# Shaping an antibody Fv against vitellogenin-1

A lone tyrosine, set in a loop, was the most distinctive residue of the site studied on vitellogenin-1 (vit-1), a yolk protein precursor of Caenorhabditis elegans. The site also included strands and loops bearing hydrophobic and charged side chains.

Target sequence: SVCKVQKNQIRTFDDVLYNTPLTTCYSLIAKDCSEEPTFAVLSKKTEKNSEEMIIKVIRGEQEIVAQLQNEEIRVKVDGKKILSEDYSAHQIERLGESDIVIELPEGEVRFDGYTIKTQLPSYSRKNQLCGLCGNNDDESTNEFYTSDNTETKDIEEFHRSYLLKNEECE

Starting Fv: VH: EVQLVQSGAEVKKPGSSVKVSCKASGGTFSSYAISWVRQAPGQGLEWMGVIIPIFGKANYAQKFQGRVTITADESTSTAYMELSSLRSEDTAVYYCARGPSYRTTFDYWGQGTLVTVSS VL: NFMLTQPHSVSESPGKTVTISCTRSSGSIASNFVQWYQQRPGSAPTTVIYEDYQRPSGVPDRFSGSIDSSSNSASLTISGLKTEDEADYYCQSYDSSNHYWVFGGGTKLTVL

Predicted starting complex, target first:
């Protein structure tokens, strides 16, 4: 199952396509919402009117932040900038000058500054995922579950429930 | 403008439990790590454990494993630390501190909560 | 599993420079970032250096951090010492192997 975030659109794990303009505040893209969480993927825009994103991946006790700077992917692990020759030590693979893969416990995240692809095995964490990418339950209905697991057909309510708003972002 | 405001001082008897709260305002709560650090009178700083609220998993220093429980309530932007089976040596000021992840520095500290354990 | 050792106290006159050391007992000091916290009497700690060398907004540039791999230590240097710098200073680093934060024992800075 693949969730794709690009150009203010999300195609969920369940193949539901909707518009959700990300902001300069982080939004929860996908998270393991089981009783033993293993990962979370968050993203925000670099600037209000940009399609360029910053991605944050929480993997176990490790934080990975990546963004495109000067047409080159810059990666920080736990706040420390790492060079491409050190990526493999952190389960990160460089696919091109601006394209990386970050391993997850049961999948991967691909990122190039403009597109986020979160890929999980077909049966991985069914009904135990949450975030803007949906719950991966093989249902492509128009029903969404907010962060408190409330069913809604209101896409704006759904998006707001995963938005990490603060006074430093809009 | 980020603030961490902790609950007030407490006096406890040995064998009881204490639960200290840490309310965040003026910044992001759910994606930041909240650590708990204590300082006994006249002593240095001692890290107790951490949680990232959106991730939901807490990690504890081995010394406190089994006695400390750290939780978070995203809806109120509040983290909690509960220490059980209190002893007189648990008398300390308890601080919460925020950082971007489990492994990063603390950028803001709460004002501290004095917990006094006496009979 | 490693310890961070600091001198118990240091003193120096206003206007002078003081250096506070932080020595790691095992493994390399360069393996994880070192932070420095200032704690004035009766107050919560505040960060004066993070990620080895960086100053948070509002911290004067007379505070600087350094790493010396040959002595396996970090140092906090305060130049142009002021009486308001009188405080306890703690270094800190992360133990990746045991998944916890290690604090140094603290250094009391006296400004005479």
């Amino acid at each position: 199952s693949v969730c794709k975030v690009q150009k203010n659109q999300i195609r969920t794990f369940d193949d539901v396509l909707y518009n959700t303009p990300l902001t300069t505040c982080y939004s929860l893209i996908a998270k393991d919402c089981s009783e033993e969480p293993t990962f979370a993927v968050l993203s925000k825009k670099t600037e209000k009117n940009s399609e360029e994103m910053i991605i944050k991946v929480i993997r176990g006790e490790q934080e990975i932040v990546a963004q495109l700077q000067n047409e080159e992917i810059r990666v920080k692990v736990d706040g420390k900038k790492i060079l491409s020759e050190d990526y493999s030590a952190h389960q990160i693979e460089r696919l091109g000058e601006s394209d990386i893969v970050i391993e997850l416990p049961e999948g991967e995240v691909r990122f190039d500054g403009y597109t986020i692809k979160t890929q999980l095995p077909s049966y991985s964490r069914k009904n135990q995922l949450c975030g803007l990418c949906g719950n991966n339950d093989d249902e492509s209905t128009n029903e969404f579950y907010t962060s408190d697991n409330t069913e809604t057909k209101d896409i704006e309510e759904f998006h707001r429930s995963y938005l990490l708003k603060n006074e430093e972002c809009e | 403008e980020v603030q961490l405001v902790q609950s007030g001082a407490e006096v406890k008897k040995p064998g009881s439990s204490v639960k200290v709260s840490c309310k965040a305002s003026g910044g992001t709560f759910s994606s930041y790590a909240i650590s708990w650090v204590r300082q006994a009178p006249g002593q240095g700083l001692e890290w107790m454990g951490v949680i990232i609220p959106i991730f939901g998993k807490a990690n504890y220093a081995q010394k406190f494993q089994g006695r400390v429980t750290i939780t978070a309530d995203e809806s109120t932007s509040t983290a909690y630390m509960e220490l059980s089976s209190l002893r007189s040596e648990d008398t300390a000021v308890y601080y919460c501190a925020r950082g971007p992840s489990y492994r990063t520095t603390f950028d803001y500290w709460g004002q501290g909560t004095l917990v006094t354990v006496s009979s | 599993n490693f310890m961070l050792t600091q001198p118990h106290s240091v003193s120096e006159s206003p206007g002078k420079t003081v250096t506070i050391s932080c020595t790691r007992s095992s493994g390399s000091i360069a393996s994880n970032f070192v932070q420095w916290y200032q704690q004035r009497p009766g107050s919560a700690p505040t960060t004066v250096i993070y990620e080895d060398y960086q100053r948070p907004s509002g911290v004067p540039d007379r505070f600087s951090g350094s790493i010396d791999s040959s002595s396996n230590s970090a140092s906090l240097t305060i130049s142009g010492l002021k009486t308001e710098d009188e405080a306890d200073y703690y270094c800190q680093s992360y133990d990746s192997s045991n998944h916890y934060w290690v604090f140094g024992g603290g250094t009391k800075l006296t400004v005479l």

All structures and binding effects described here were computed, and none was measured. Binder residues are marked HC (heavy chain) or LC (light chain), with sequential numbering along each chain. Each round edited the working design, meaning the best so far. The starting Fv had no reliable predicted pose on the target.

## The HC loops

In round 1, HC glycine 99 to aspartate, HC proline 100 to lysine and HC threonine 104 to glycine seemed to leave predicted complex formation as poor as at the start. These edits added charges to CDR-H3 and probably loosened its backbone, but no dependable pose emerged. They were dropped.

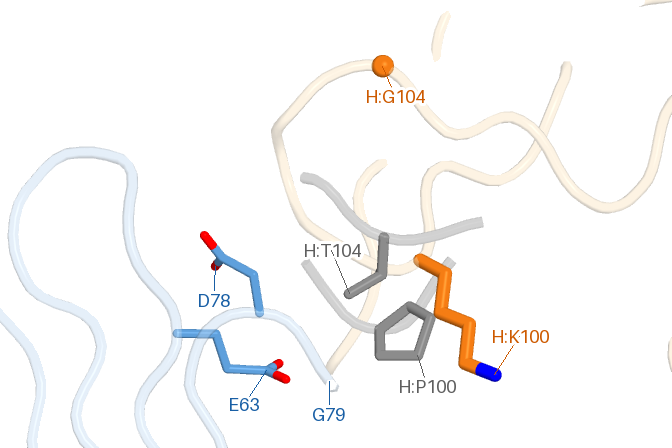
HC proline 100 to lysine and HC threonine 104 to glycine, with old side chains gray, new ones orange, and target Glu63, Asp78 and Gly79 blue. Only one of the repeated predictions is pictured each time, with dashes for its possible hydrogen bonds; some don't hold up in repeat predictions, and the text doesn't count them.

Following HC alanine 33 to tyrosine and HC valine 50 to glycine in round 2, the target was predicted to be bound as poorly as by the working design. Adding an aromatic ring to CDR-H1 and removing a side chain from CDR-H2 left the placement uncertain, and neither edit was kept.

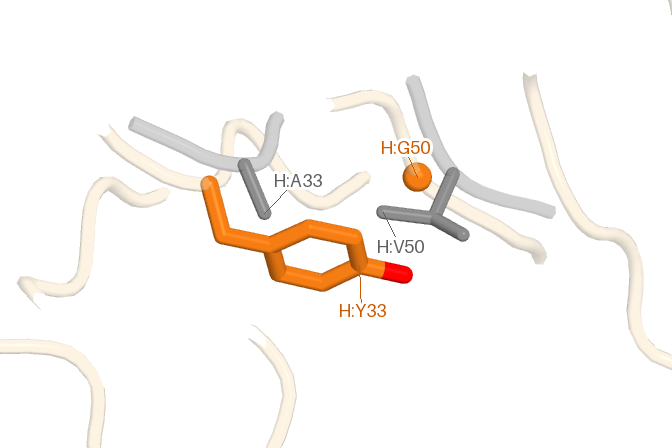
HC alanine 33 to tyrosine and HC valine 50 to glycine, with no target residue near enough to draw.

Round 3 checked HC serine 31 to tyrosine and HC serine 101 to glycine in silico, and it looked like a wash. More bulk in CDR-H1 and more flexibility in CDR-H3 gave no interface firm enough to interpret, so the starting Fv stayed.

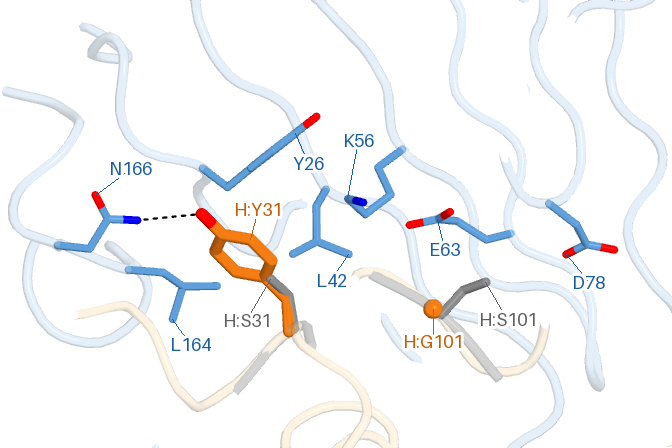
HC serine 31 to tyrosine and HC serine 101 to glycine, with target Tyr26, Leu42, Lys56, Glu63, Asp78, Leu164 and Asn166.

In round 4, HC threonine 28 to isoleucine and HC serine 31 to threonine made an equally poor predicted binder. CDR-H1 became more hydrophobic without the Fv settling on the target. Despite the tie, this variant became the working design.

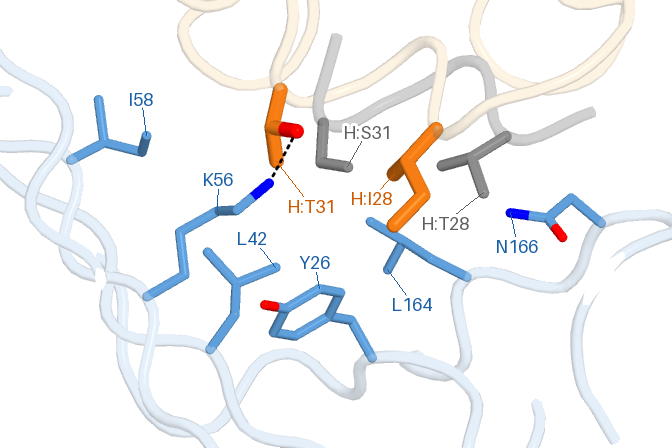
HC threonine 28 to isoleucine and HC serine 31 to threonine, with target Tyr26, Leu42, Lys56, Ile58, Leu164 and Asn166.

In round 5, HC isoleucine 28 to threonine, HC serine 30 to isoleucine and HC threonine 31 to aspartate appeared to leave modelled complex formation unaffected. The edits moved a hydrophobic side chain along CDR-H1 and introduced a negative charge. The pose remained unresolved, and they were set aside.

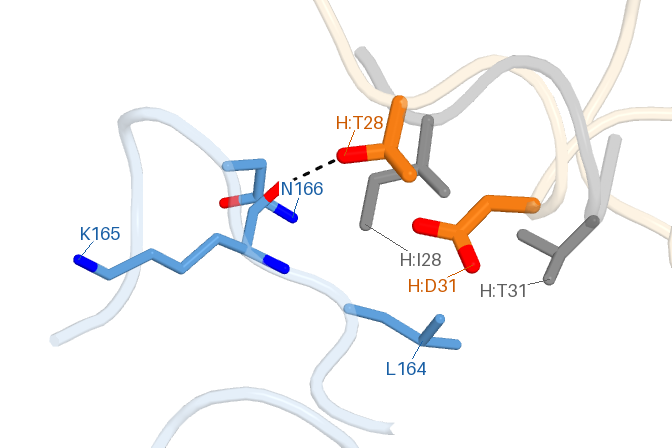
HC isoleucine 28 to threonine and HC threonine 31 to aspartate, with the old binder laid onto the new pose beside target Leu164, Lys165 and Asn166.

After HC isoleucine 28 to threonine, HC threonine 31 to aspartate and HC asparagine 59 to lysine in round 6, binding was expected to be as poor as before. Pairing an acidic CDR-H1 with an extra positive charge in CDR-H2 produced no trustworthy contacts. The round 4 design remained in place.

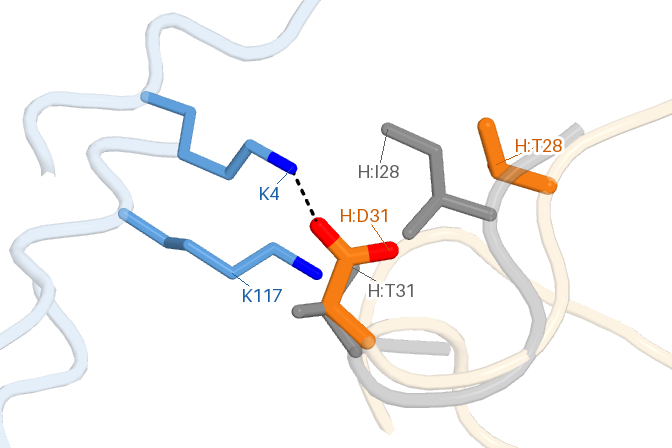
HC isoleucine 28 to threonine and HC threonine 31 to aspartate, with the old binder laid onto the new pose beside target Lys4 and Lys117.

## CDR-H1 with the LC loops

Round 7 checked HC isoleucine 28 to threonine, HC threonine 31 to aspartate and LC histidine 99 to lysine in silico, and it looked like a large upgrade. The Fv now took a defined pose. In CDR-H1, HC Thr28 hydrogen-bonded to target Asn166, while HC Asp31 formed a salt bridge with target Lys56 and rested against target Leu164. In CDR-L3, LC Lys99 lay against target Glu61.

Lysine is longer and more reliably positive than histidine, which plausibly suited that acidic neighbour. The same HC edits had not helped alongside other partners in rounds 5 and 6, suggesting a role for the lysine, though it was not tested alone. All three edits were carried forward.

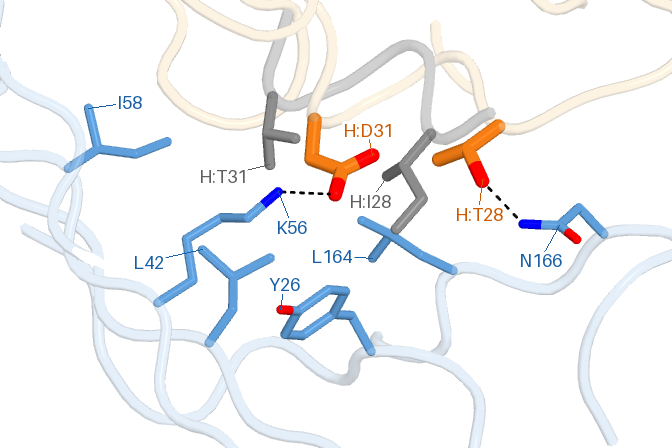
HC isoleucine 28 to threonine and HC threonine 31 to aspartate, with target Tyr26, Leu42, Lys56, Ile58, Leu164 and Asn166.

In round 8, HC aspartate 31 to threonine and LC phenylalanine 33 to tyrosine seemed to disfavor predicted complex formation relative to the working design. The pose became uncertain. Neutral threonine could not replace the salt bridge to target Lys56, a plausible cost. LC Phe33, in CDR-L1, had only grazed target Lys80, but harm from the added hydroxyl could not be excluded. Both edits were dropped.

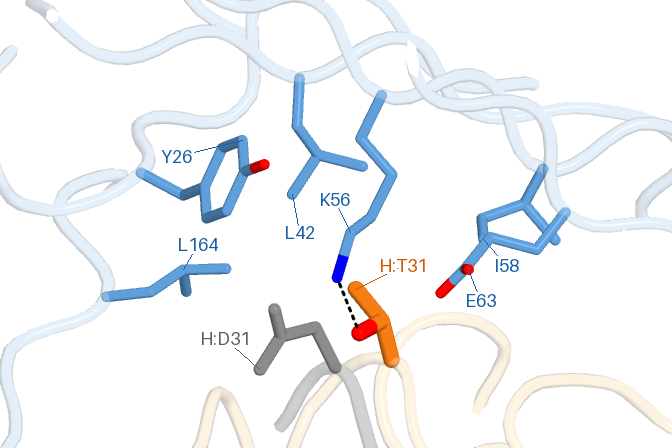
HC aspartate 31 to threonine, with target Tyr26, Leu42, Lys56, Ile58, Glu63 and Leu164.

## CDR-H2 and the target strands

Following HC isoleucine 52 to arginine in round 9, the target was predicted to be bound far worse than by the working design. HC Ile52 had sat against target Ile58, a hydrophobic strand residue, and with arginine the Fv lost its defined placement. A long, charged side chain was probably a poor match for this nonpolar contact. The isoleucine stayed.

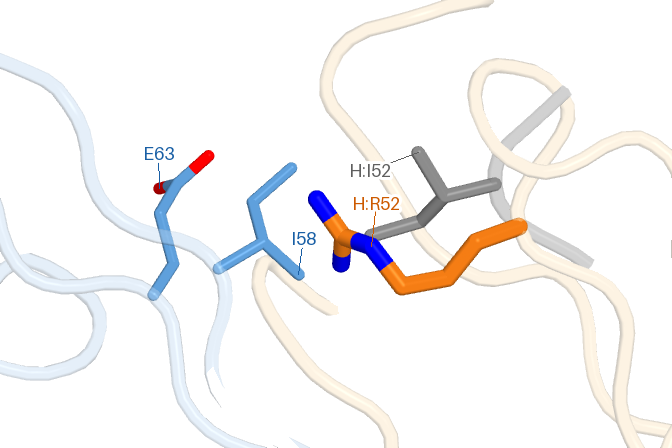
HC isoleucine 52 to arginine, with target Ile58 and Glu63.

## CDR-H1, CDR-H3 and CDR-L3

Round 10 checked HC serine 30 to arginine, HC aspartate 31 to asparagine and LC lysine 99 to histidine in silico, and it looked like a large downgrade. HC Ser30 and HC Asp31 had both touched target Leu164, and no reliable pose survived the edits. They added bulk there while removing the charges facing target Lys56 and Glu61. Any of these changes could have been responsible, and none was kept.

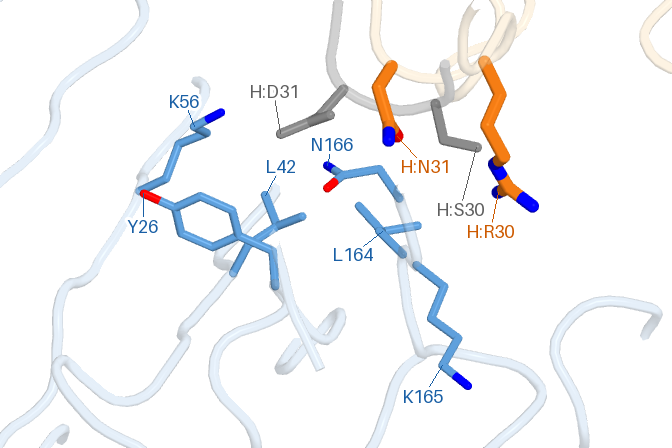
HC serine 30 to arginine and HC aspartate 31 to asparagine, with target Tyr26, Leu42, Lys56, Leu164, Lys165 and Asn166.

In round 11, HC aspartate 31 to isoleucine, HC serine 101 to asparagine, LC lysine 99 to arginine and LC tyrosine 100 to glycine made a far better predicted binder. HC position 31 gave up its salt bridge and its contact with target Leu164, and the isoleucine instead leaned on target Tyr26, the site's lone tyrosine. HC Asn101 kept the serine's contact with target Glu63 and also reached target Asp78, against which HC Thr104 no longer packed.

LC Arg99 stayed against target Glu61 and added a salt bridge, an interaction well suited to its guanidinium group. LC position 100 had no consistent target contact before or after. Nonpolar packing and better charge pairing may both have helped, but their shares could not be separated. All four edits entered the working design.

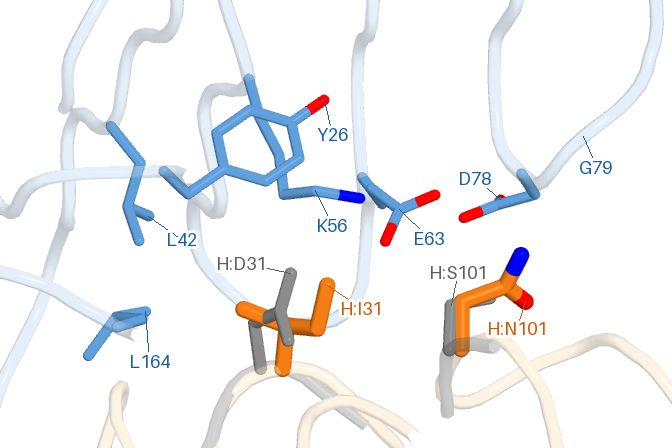
HC aspartate 31 to isoleucine and HC serine 101 to asparagine, with target Tyr26, Leu42, Lys56, Glu63, Asp78, Gly79 and Leu164.

In round 12, HC isoleucine 31 to threonine seemed to strongly disfavor modelled complex formation. The isoleucine had met target Tyr26, and this edit alone left the Fv without a dependable pose. Threonine is also branched, but smaller and more polar, so it probably offered neither isoleucine's hydrophobic surface nor the salt bridge that aspartate had made. It was rejected.

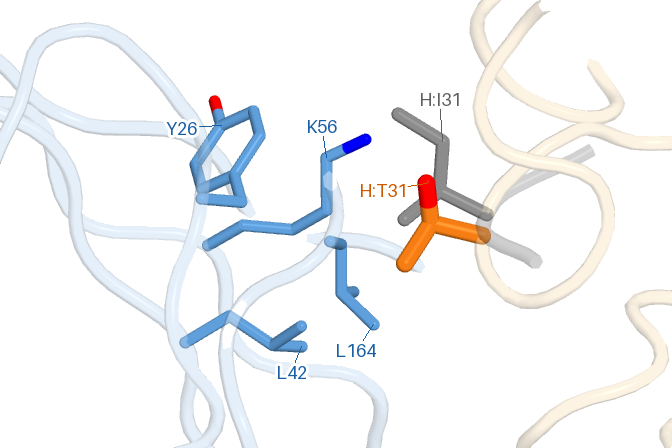
HC isoleucine 31 to threonine, with target Tyr26, Leu42, Lys56 and Leu164.

After HC isoleucine 31 to tyrosine and HC threonine 104 to lysine in round 13, binding was expected to be far worse than with the working design. The edits replaced the side chain touching target Tyr26 and a residue hydrogen-bonded to the backbone of target Asp78, and the placement became unreliable. The ring may have been too bulky, or the lysine too long to preserve that bond. Neither was retained.

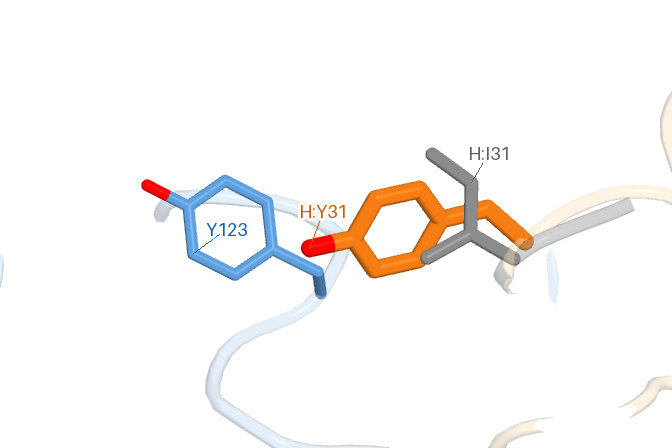
HC isoleucine 31 to tyrosine, with the old binder laid onto the new pose beside target Tyr123.

## CDR-L1, CDR-H1 and CDR-H2

Round 14 checked HC isoleucine 31 to threonine and LC asparagine 32 to aspartate in silico, and it looked like a large downgrade. No clear pose remained. LC Asn32, in CDR-L1, had made no lasting target contact, and round 12 had shown that this threonine opposite target Tyr26 was enough to cause such a loss. The pair was discarded.

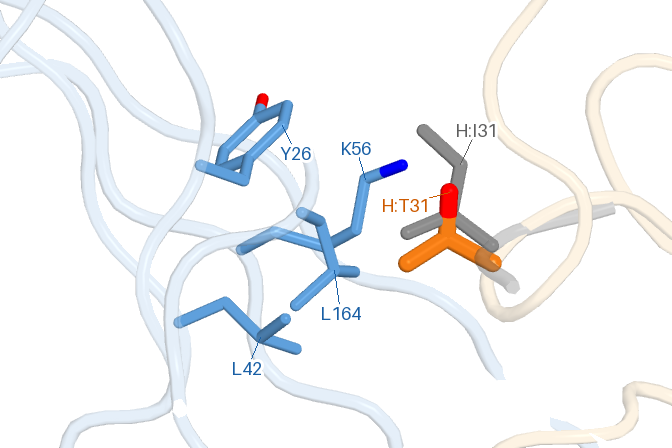
HC isoleucine 31 to threonine, with target Tyr26, Leu42, Lys56 and Leu164.

In round 15, LC asparagine 32 to aspartate alone made a better predicted binder than the working design. Neither side chain touched the target consistently, so direct contacts did not explain the gain. Elsewhere, HC Tyr102 came to lie against target Ile58 and Gln62, while HC Thr28 lost its contact with target Leu164 and HC Asn59 its hydrogen bond to target Glu61. The new charge may have acted indirectly on how the loops sat. The edit was kept.

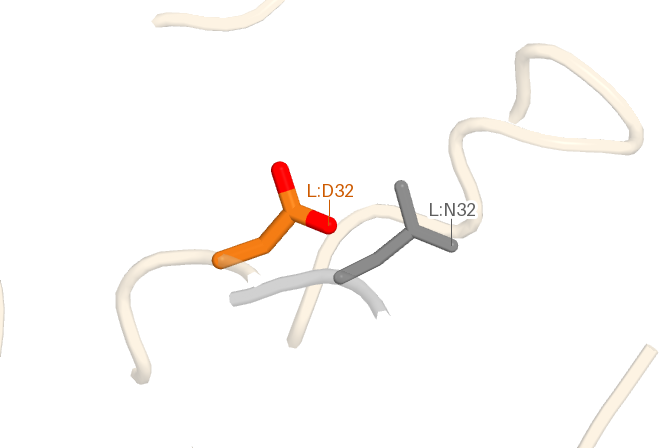
LC asparagine 32 to aspartate, with no target residue near enough to draw.

In round 16, HC threonine 28 to tyrosine and HC isoleucine 52 to arginine seemed to strongly disfavor predicted complex formation. In place of threonine's hydrogen bond to target Asn166, HC Tyr28 bonded to the backbone of target Tyr26 and lay against target Tyr26, Leu164 and Asn166. HC Arg52 still touched target Ile58, but the pose shifted.

HC Ile31 gained contacts with target Leu42, Ile58 and Leu164, whereas HC Ser30 parted from target Leu164, HC Ile54 from target Leu28, and HC Phe55 from target Thr38. The new CDR-H1 contacts apparently did not compensate for a disturbed CDR-H2. Round 9 made arginine the likelier cause, although the tyrosine was never tested alone. Both were dropped.

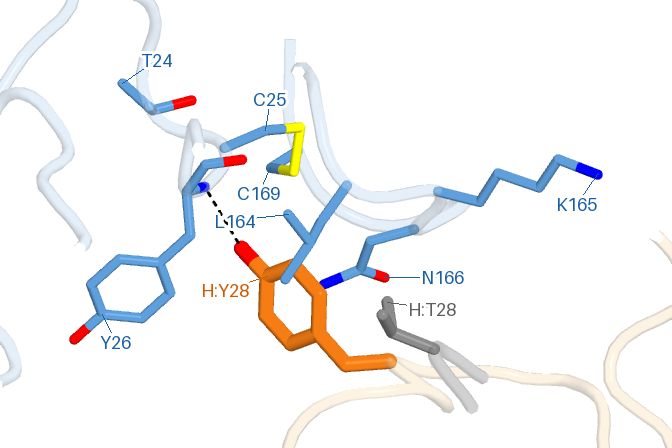
HC threonine 28 to tyrosine, with target Thr24, Cys25, Tyr26, Leu164, Lys165, Asn166 and Cys169.

## The whole interface

The round 15 design was the best overall, with a confidently modelled interface and far better predicted binding than the start. It differed from the starting Fv at HC Ile31, HC Asn101, LC Asp32, LC Arg99 and LC Gly100.

Final Fv: VH: EVQLVQSGAEVKKPGSSVKVSCKASGGTFSIYAISWVRQAPGQGLEWMGVIIPIFGKANYAQKFQGRVTITADESTSTAYMELSSLRSEDTAVYYCARGPNYRTTFDYWGQGTLVTVSS VL: NFMLTQPHSVSESPGKTVTISCTRSSGSIASDFVQWYQQRPGSAPTTVIYEDYQRPSGVPDRFSGSIDSSSNSASLTISGLKTEDEADYYCQSYDSSNRGWVFGGGTKLTVL

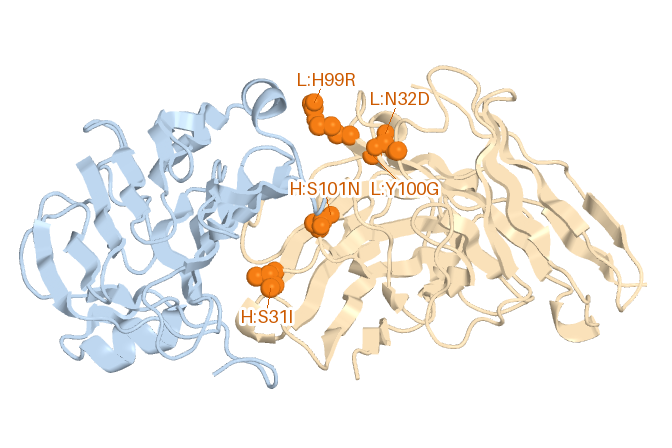
The final complex, with the target pale blue, the binder pale orange, and side chains that differ from the start as orange spheres.

The predictions favored a hydrophobic centre, with the clearest evidence for HC Ile31 against target Tyr26 and HC Ile52 against target Ile58. The unedited HC Ile54 extended it over target Leu28 and Leu42, with a backbone hydrogen bond to target Lys31. HC Phe55, also unedited, covered target Pro37, Thr38, Phe39 and Ile58.

Around that centre, the favored design was polar. It placed a positive side chain at LC 99 opposite target Glu61, and small hydroxyl-bearing residues at HC 28 and HC 30 beside target Asn166 and Leu164. HC Asn101, HC Tyr102 and HC Arg103 met the acidic patch of target Glu61, Glu63 and Asp78, and aspartate was preferred at LC 32 despite lacking steady contact.

The predictions argued against threonine at HC 31 and arginine at HC 52. Less certainly, because they came only in combinations, they also disfavored bulky residues at HC 28, 30 and 31, lysine at HC 104, and loss of the positive charge at LC 99.